# Editing an antibody Fv against an AlpA family phage regulatory protein

The surface this antibody covers centers on a helix rich in charged side chains, together with the loop that follows it and a neighboring patch where another helix ends. It belongs to an AlpA family phage regulatory protein from Enterobacterales.

Target sequence: MDIGFTLPEVGLIREKTVLQYIAPVSRSTLWNWRKQGKFPAPCKMGDNTNGYRAKDLREWLAGLEVSGA

Starting Fv: VH: QVQLVQSGAEVKKPGSSVKVSCKASGGSFSTHNIHWVRQAPGQGLEWIGRIIPVNGNTNYNQKFKGRATITADKSTSTAYMELSSLRSEDTAVYYCARATQTSPYYFAYWGQGTLVTVSS VL: QIQLTQSPSSLSASVGDRVTITCSASSSTYYAYWYQQKPGKAPKAWIYYTDELASGVPSRFSGSGSGTDYTLTISSLQPEDFATYYCQQLYLGIVTFGGGTKVEIK

A model of the two together, with the target as the first chain:
Amino acid sequence: MDIGFTLPEVGLIREKTVLQYIAPVSRSTLWNWRKQGKFPAPCKMGDNTNGYRAKDLREWLAGLEVSGA
Amino acid sequence: QVQLVQSGAEVKKPGSSVKVSCKASGGSFSTHNIHWVRQAPGQGLEWIGRIIPVNGNTNYNQKFKGRATITADKSTSTAYMELSSLRSEDTAVYYCARATQTSPYYFAYWGQGTLVTVSS
Amino acid sequence: QIQLTQSPSSLSASVGDRVTITCSASSSTYYAYWYQQKPGKAPKAWIYYTDELASGVPSRFSGSGSGTDYTLTISSLQPEDFATYYCQQLYLGIVTFGGGTKVEIK
């Protein structure tokens, strides 16, 4: 996560950055997660561009369980 | 308007089970987490667990694993919490709470509570 | 699971007083969530994401903190603020509540 990217405390994070550093999955997987309630809903940034609130992403990270626990 | 209506109070004997219902109205049921929280008389809040109704995914407080079962029925917009092997220490008011879609751990809406009394 | 210590467990204060309630976690967290509860009633959402007020919450309430230490502050206590306040934390998918702080009239 913290390999040259630090998630800011406030602001919007572009979907490309989310897919690269936060939730490293395909765009279609992320879309399915949103439909299933597993990932935060985005904000429209204009021009068909999605952005995610940094605060929502931080909460999502805190909600991840440890595998095999 | 989001509303959560819970089933009525119950009196149970030790060793039995209880199943509390929480019917949601207003807003989408499938994608909002439903959490269960209890409060023993004169005590604080204690998280039991949660469910994501669209896929049935659950997570539990370790204290309740093996005794608590949280389920959801999307067709009736109702979540359930069943607690087995009841003891007197399980006497509490049981709440359901509904999170928002964007903040699944912000308990924005609460049911009215269900008193479960466990007595011999 | 993290441990939460909420301080004080109770306090007596006068209308107009500044009140500060603390919540300390055994591990670093991202956010605190706060709930107000009056006797015989369900809790109400009060503060989320550490410093964001829930709808309808008066501006005399504020939240702050980061890491392990969080606070709820009432700048000028009003009669309707006498209640018990609970902090909540999220860590590795597990929700934990603090023990509560009962705010009483002096």
């Amino acid at each position: 996560m913290d390999i040259g990217f630090t998630l800011p405390e406030v602001g919007l994070i572009r979907e490309k950055t989310v897919l690269q550093y936060i939730a490293p999955v395909s765009r279609s997987t992320l879309w399915n997660w949103r439909k299933q309630g597993k990932f935060p809903a985005p904000c429209k940034m204009g021009d068909n561009t999605n952005g995610y609130r940094a605060k929502d992403l931080r909460e999502w990270l805190a909600g991840l369980e440890v595998s095999g626990a | 308007q989001v509303q959560l209506v819970q089933s009525g109070a119950e009196v149970k004997k030790p060793g039995s089970s209880v199943k509390v219902s929480c019917k949601a109205s207003g807003g989408s049921f499938s994608t909002h987490n439903i959490h269960w929280v209890r409060q023993a008389p004169g005590q604080g809040l204690e998280w039991i667990g949660r469910i994501i109704p669209v896929n049935g995914n659950t997570n539990y407080n370790q204290k309740f694993k093996g005794r608590a079962t949280i389920t959801a029925d999307k067709s009736t917009s109702t979540a359930y919490m069943e607690l087995s092997s009841l003891r007197s220490e399980d006497t509490a008011v049981y709440y359901c709470a509904r999170a928002t879609q964007t903040s699944p751990y912000y308990f924005a809406y609460w049911g009215q509570g269900t008193l479960v009394t466990v007595s011999s | 699971q993290i441990q939460l210590t909420q301080s004080p467990s109770s306090l007596s204060a006068s209308v107009g007083d500044r009140v500060t309630i603390t919540c300390s976690a055994s591990s670093s967290t991202y956010y605190a969530y706060w709930y107000q509860q009056k006797p015989g009633k369900a809790p109400k959402a009060w503060i989320y994401y550490t410093d964001e007020l829930a709808s309808g919450v008066p501006s005399r309430f504020s939240g702050s903190g980061s890491g392990t230490d969080y606070t709820l502050t009432i700048s000028s206590l009003q009669p309707e603020d006498f209640a018990t306040y609970y902090c909540q934390q999220l860590y590795l998918g597990i929700v934990t509540f603090g023990g509560g702080t009962k705010v009483e009239i002096k």

All structures and outcomes here are computed rather than measured, so read every binding effect as a prediction. HC and LC mark the binder's heavy and light chains, each numbered sequentially instead of by an antibody scheme. Each trial edits the template, meaning the best design so far.

## Trial 1: HC T31N and LC L90V

With HC T31N and LC L90V, the complex is predicted to form less readily. In the template, HC T31 in CDR-H1 rests against target G37, and LC L90 in CDR-L3 covers target A62 and G63. Valine may be too short to reach those small residues, but the variant has no reliable pose and either edit could be responsible. Neither is kept.

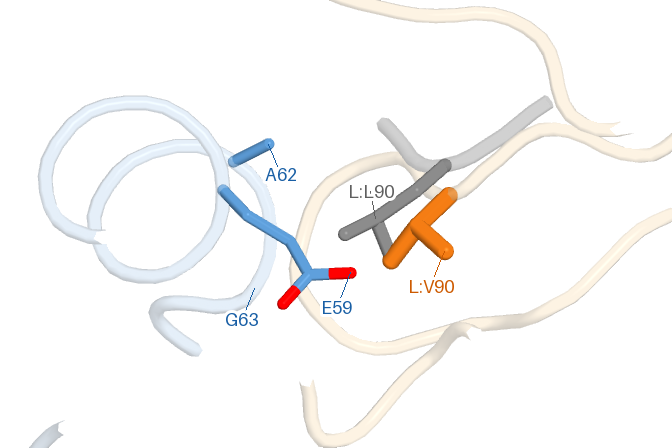
LC L90V near target E59, A62 and G63, with the old side chain gray, the new one orange and target residues blue. These views use one predicted model apiece and draw its polar contacts as dashes; the text goes by what most predictions agree on, which may be fewer bonds.

## Trial 2: LC Y49I and LC Y91F

The LC Y49I and LC Y91F variant is judged worse than the template in predicted binding and is dropped. LC Y49 in CDR-L2 lies against target K55 and E59 and hydrogen bonds to target D56, whereas LC Y91 in CDR-L3 only grazes target A62. The new contacts are uncertain. Isoleucine lacks both ring and hydroxyl, which makes LC Y49I the likelier cause.

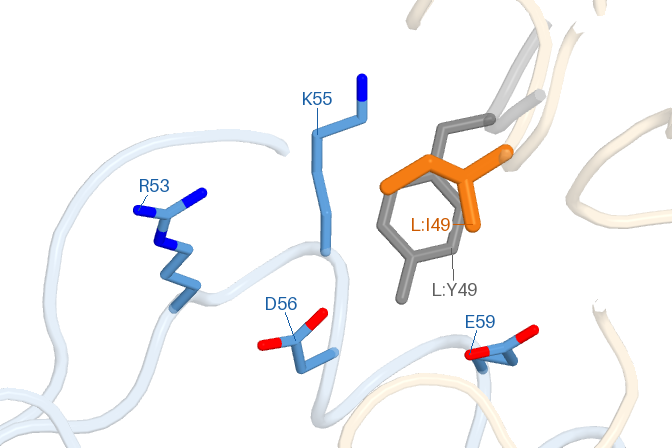
LC Y49I beside target R53, K55, D56 and E59.

## Trial 3: LC Y49R and LC G93M

Carrying LC Y49R and LC G93M, the binder falls far short of the template in modeled binding. Arginine would put positive charge beside target K55, where the tyrosine ring sits. LC G93 in CDR-L3 makes a backbone hydrogen bond with target A62, a close approach that methionine might obstruct. Both explanations are inferences, since no dependable pose emerges, and the template stands.

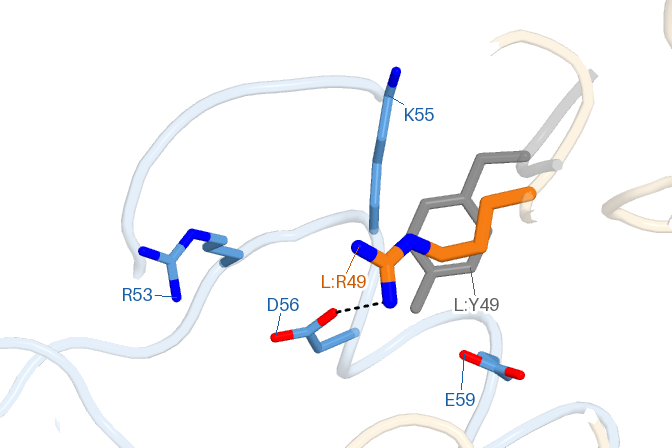
LC Y49R with target R53, K55, D56 and E59.

## Trial 4: LC Y33S

As a result of LC Y33S, a great deal of predicted affinity is lost. LC Y33 in CDR-L1 hydrogen bonds to target E59, and the variant cannot be placed with confidence. Serine also has a hydroxyl, but holds it much nearer the backbone, so reach and bulk probably matter here. The tyrosine stays.

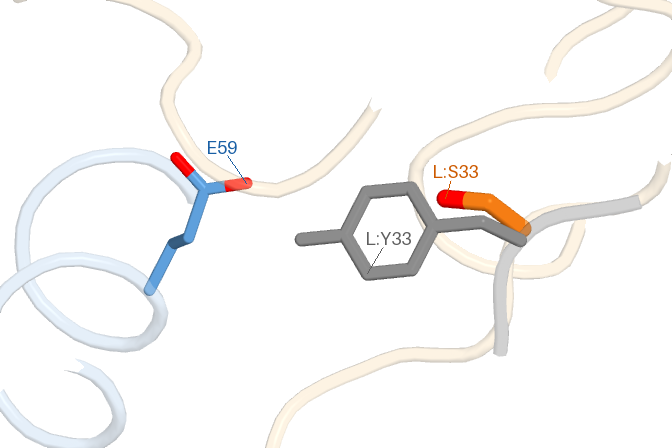
LC Y33S near target E59, with the variant laid onto the template's pose.

## Trial 5: HC I52V and HC V54N

With HC I52V and HC V54N, the modeled interaction keeps about the template's strength. In CDR-H2, HC I52 skims target Q36 and G37, while its valine replacement settles against G37. HC N54 retains the contact with target Q36 and adds a hydrogen bond to the target K35 backbone.

Elsewhere, HC Q101 meets target A41, but LC Y31 loses its bond to the target K55 backbone. The gains and losses may cancel, and neither edit carries forward.

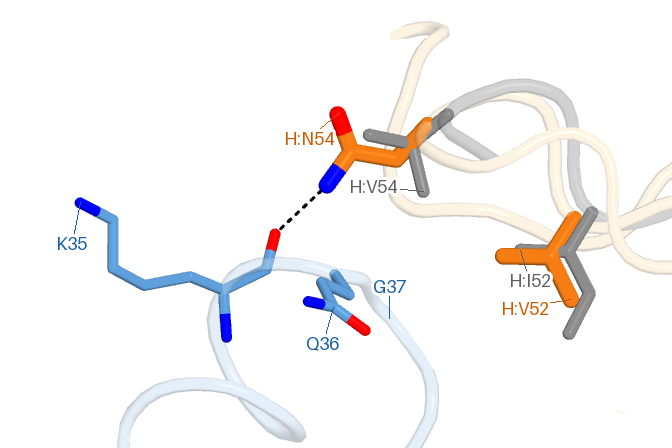
HC V54N and HC I52V beside target K35, Q36 and G37.

## Trial 6: HC N55D and HC N59S

HC N55D with HC N59S is a probable improvement in predicted binding. In CDR-H2, HC N55 hardly reaches target Q36 and K38, but aspartate lies against K38 and forms a salt bridge. It offers the lysine a complementary charge with almost no change in size. HC S59 keeps the hydrogen bond to target E65 while giving up asparagine's packing there. Both edits enter the template.

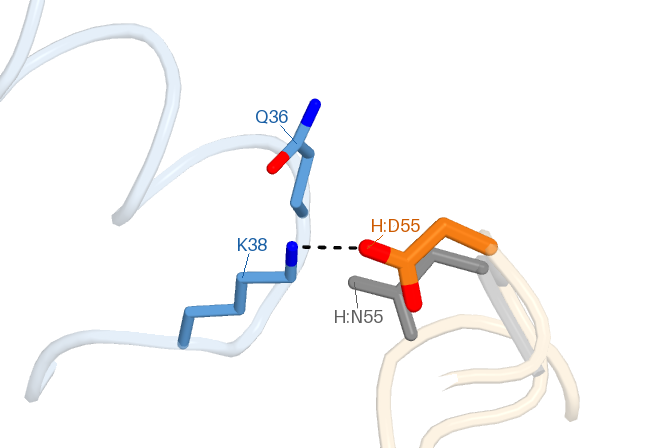
HC N55D beside target Q36 and K38.

## Trial 7: HC S59N

If the binder undergoes HC S59N, the complex is expected to form about as readily. Asparagine restores the packing against target E65, and either residue supplies the hydrogen bond. This reversion separates the previous pair and points to HC N55D as the source of the gain. The template retains serine.

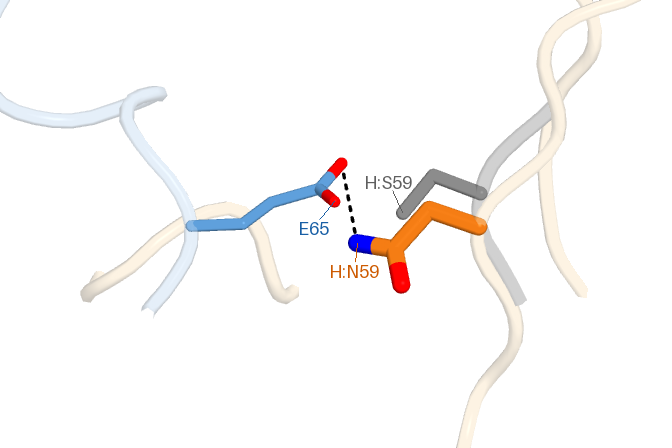
HC S59N next to target E65.

## Trial 8: HC V54Q and HC S103Y

Set against the template, the HC V54Q and HC S103Y variant is predicted to bind worse. HC Q54 touches target Q36 as valine does. In CDR-H3, HC S103 hydrogen bonds to target E59, whereas the longer tyrosine bonds to target R53 instead. That may be a poor exchange, although the glutamine could also contribute. Both edits are dropped.

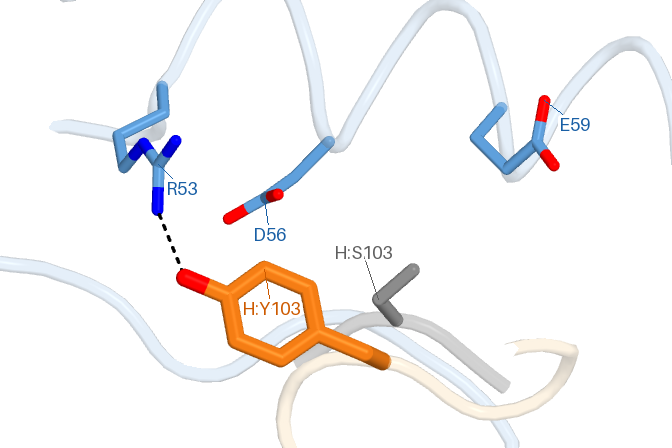
HC S103Y among target R53, D56 and E59.

## Trial 9: LC Y49D

The binder carrying LC Y49D is predicted to underperform the template by a wide margin, so the edit is discarded. Aspartate removes the ring that covers target K55 and E59 and would bring negative charge near target D56 and E59. No trustworthy pose results. Together with the isoleucine and arginine variants, this single edit suggests that the site prefers tyrosine's flat surface and hydroxyl to either charge.

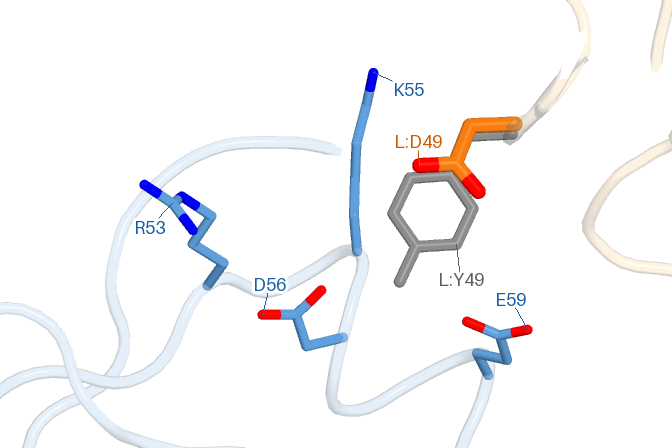
LC Y49D beside target R53, K55, D56 and E59.

## Trial 10: HC S103K and LC G93L

As a result of HC S103K and LC G93L, computed affinity drops sharply. Lysine might seem a good partner for target E59, but it is much longer than the serine bonded there. Leucine may crowd the backbone contact between LC G93 and target A62. Without a reliable pose or separate edits, the cause stays open. The template is unchanged.

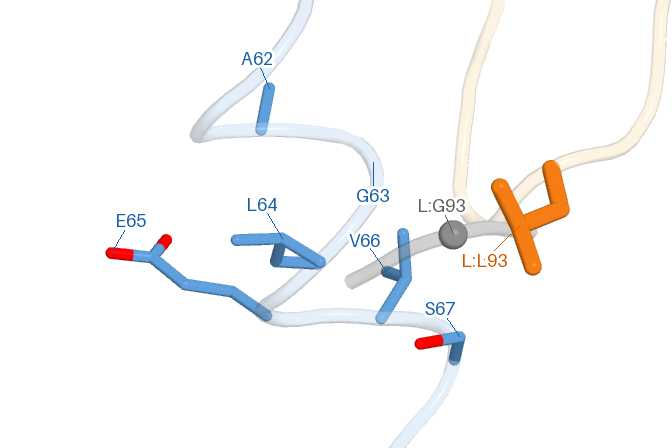
LC G93L along the target stretch from A62 to S67.

## Trial 11: HC S103Y and LC L90K

The interaction made with HC S103Y and LC L90K loses much of its predicted strength, and neither edit is kept. The template residues contact target E59 and target A62 and G63, respectively, while the variant's arrangement is unresolved. HC S103Y accompanies a smaller loss in trial 8, which casts suspicion on LC L90K. Burying a charge against alanine and glycine would probably be costly.

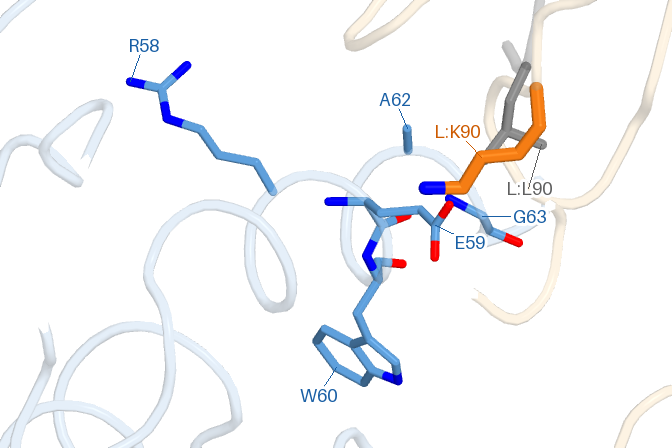
LC L90K laid onto the template's pose, near target R58, E59, W60, A62 and G63.

## Trial 12: LC D51P and LC G93H

LC D51P with LC G93H is a probable impairment, and the predicted loss is large. Proline removes the CDR-L2 carboxylate that pairs with target K55 and may distort the loop. Histidine adds bulk where glycine meets the target A62 backbone. The variant has no convincing pose to distinguish these effects, and it is set aside.

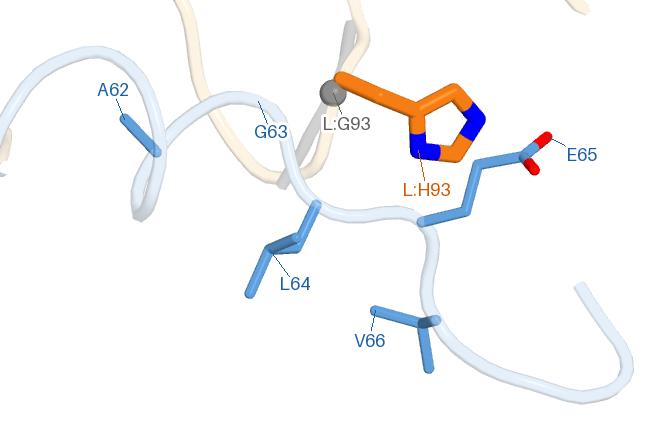
LC G93H along the target stretch from A62 to V66.

## Trial 13: LC Y30N and LC Y31A

After LC Y30N and LC Y31A, the complex is expected to form less readily. In CDR-L1, LC Y30 leans on target R58 and A62, which asparagine only brushes. LC Y31 covers target K55, R58 and E59 and bonds to the K55 backbone, whereas alanine makes no lasting contact.

Nearby hydrogen bonds also shift: target D56 trades LC Y49 for LC Y48, and target E59 trades HC S103 for the HC Y105 backbone. This apparently fails to make up for the missing rings, and the template stands.

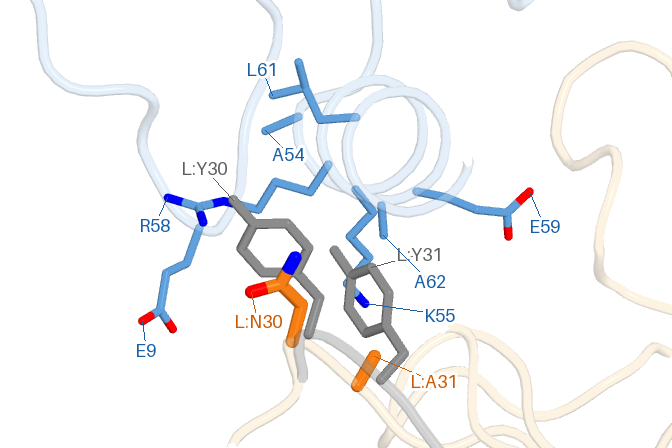
LC Y31A and LC Y30N with target residues including K55, R58, E59 and A62.

## Trial 14: HC I52L

The HC I52L variant is judged better than the template in predicted binding and replaces it. Both isomers rest against target K38, so the direct contact does not explain the gain. The new contacts appear in CDR-H3, where HC Q101 meets target G37 and HC T102 meets target P40 and D56. Moving the side chain's branch point may let the neighboring loop sit closer.

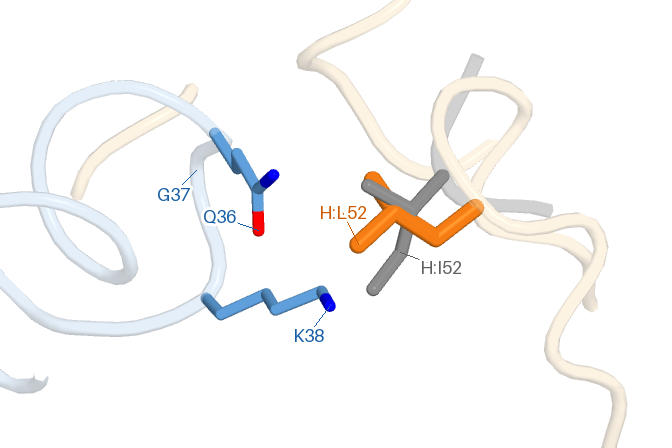
HC I52L beside target Q36, G37 and K38.

## Trial 15: HC A99G and LC Y30A

Carrying HC A99G and LC Y30A, the binder outperforms the template in modeled binding, and both edits are kept. HC position 99 in CDR-H3 has no stable target contact before or after. LC A30 still touches target R58 but gives up target A62. These contacts do not account for the gain, and neither edit can be credited alone. Because this ring proves dispensable here, LC Y31A becomes the likelier cause of the loss in trial 13.

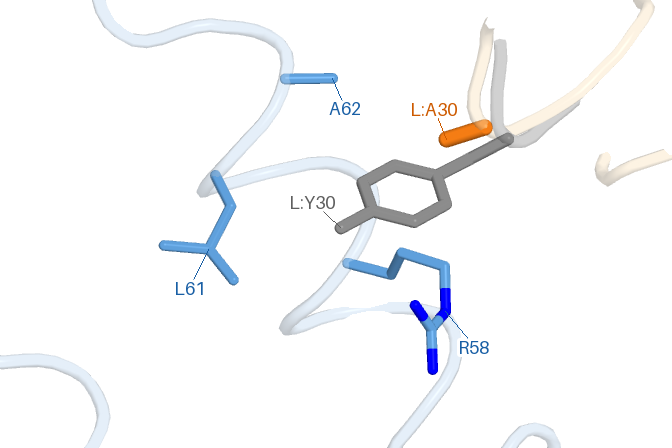
LC Y30A near target R58, L61 and A62.

## Trial 16: LC E52D and LC L92R

With LC E52D and LC L92R, predicted affinity is essentially neither gained nor lost. The shorter acid in CDR-L2 preserves the salt bridge to target K55. In CDR-L3, arginine keeps leucine's backbone bond to target A62 and its contact with target V66, plausibly through the nonpolar part of its side chain. Neither edit is adopted.

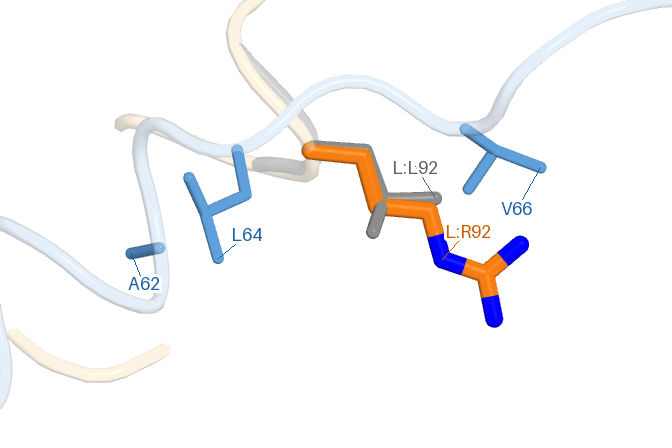
LC L92R beside target A62, L64 and V66.

## The best design and what the target wants

The best design comes from trial 15 and carries HC I52L, N55D, N59S and A99G with LC Y30A. It is predicted to bind far better than the start, with a confidently modeled interface.

Final Fv: VH: QVQLVQSGAEVKKPGSSVKVSCKASGGSFSTHNIHWVRQAPGQGLEWIGRILPVDGNTSYNQKFKGRATITADKSTSTAYMELSSLRSEDTAVYYCARGTQTSPYYFAYWGQGTLVTVSS VL: QIQLTQSPSSLSASVGDRVTITCSASSSTAYAYWYQQKPGKAPKAWIYYTDELASGVPSRFSGSGSGTDYTLTISSLQPEDFATYYCQQLYLGIVTFGGGTKVEIK

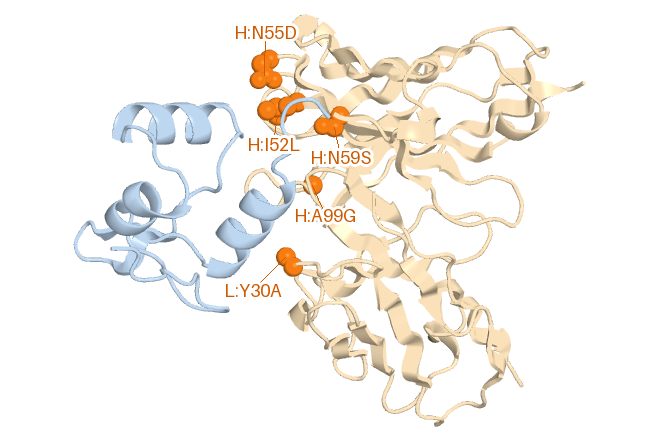
The whole final complex, with the target pale blue, the binder pale orange and side chains that differ from the start as orange spheres.

Along the target's charged helix, the predictions favor tyrosines at LC 33 and 49, and probably LC 31, for packing and hydrogen bonds around target K55, D56 and E59. Acids at LC 51 and 52 pair with target K55. Near target A62 and G63, the favored residues are leucine at LC 90 and glycine at LC 93, though that evidence comes from paired edits.

Around target K38, the predictions favor aspartate at HC 55 and leucine at HC 52. HC 59 accepts serine or asparagine opposite target E65, LC 30 can be small, and LC 92 appears tolerant. The changes to avoid are shortening LC Y33 or replacing LC Y49 and, less certainly, putting charge at LC 90 or bulk at LC 93 or HC 103.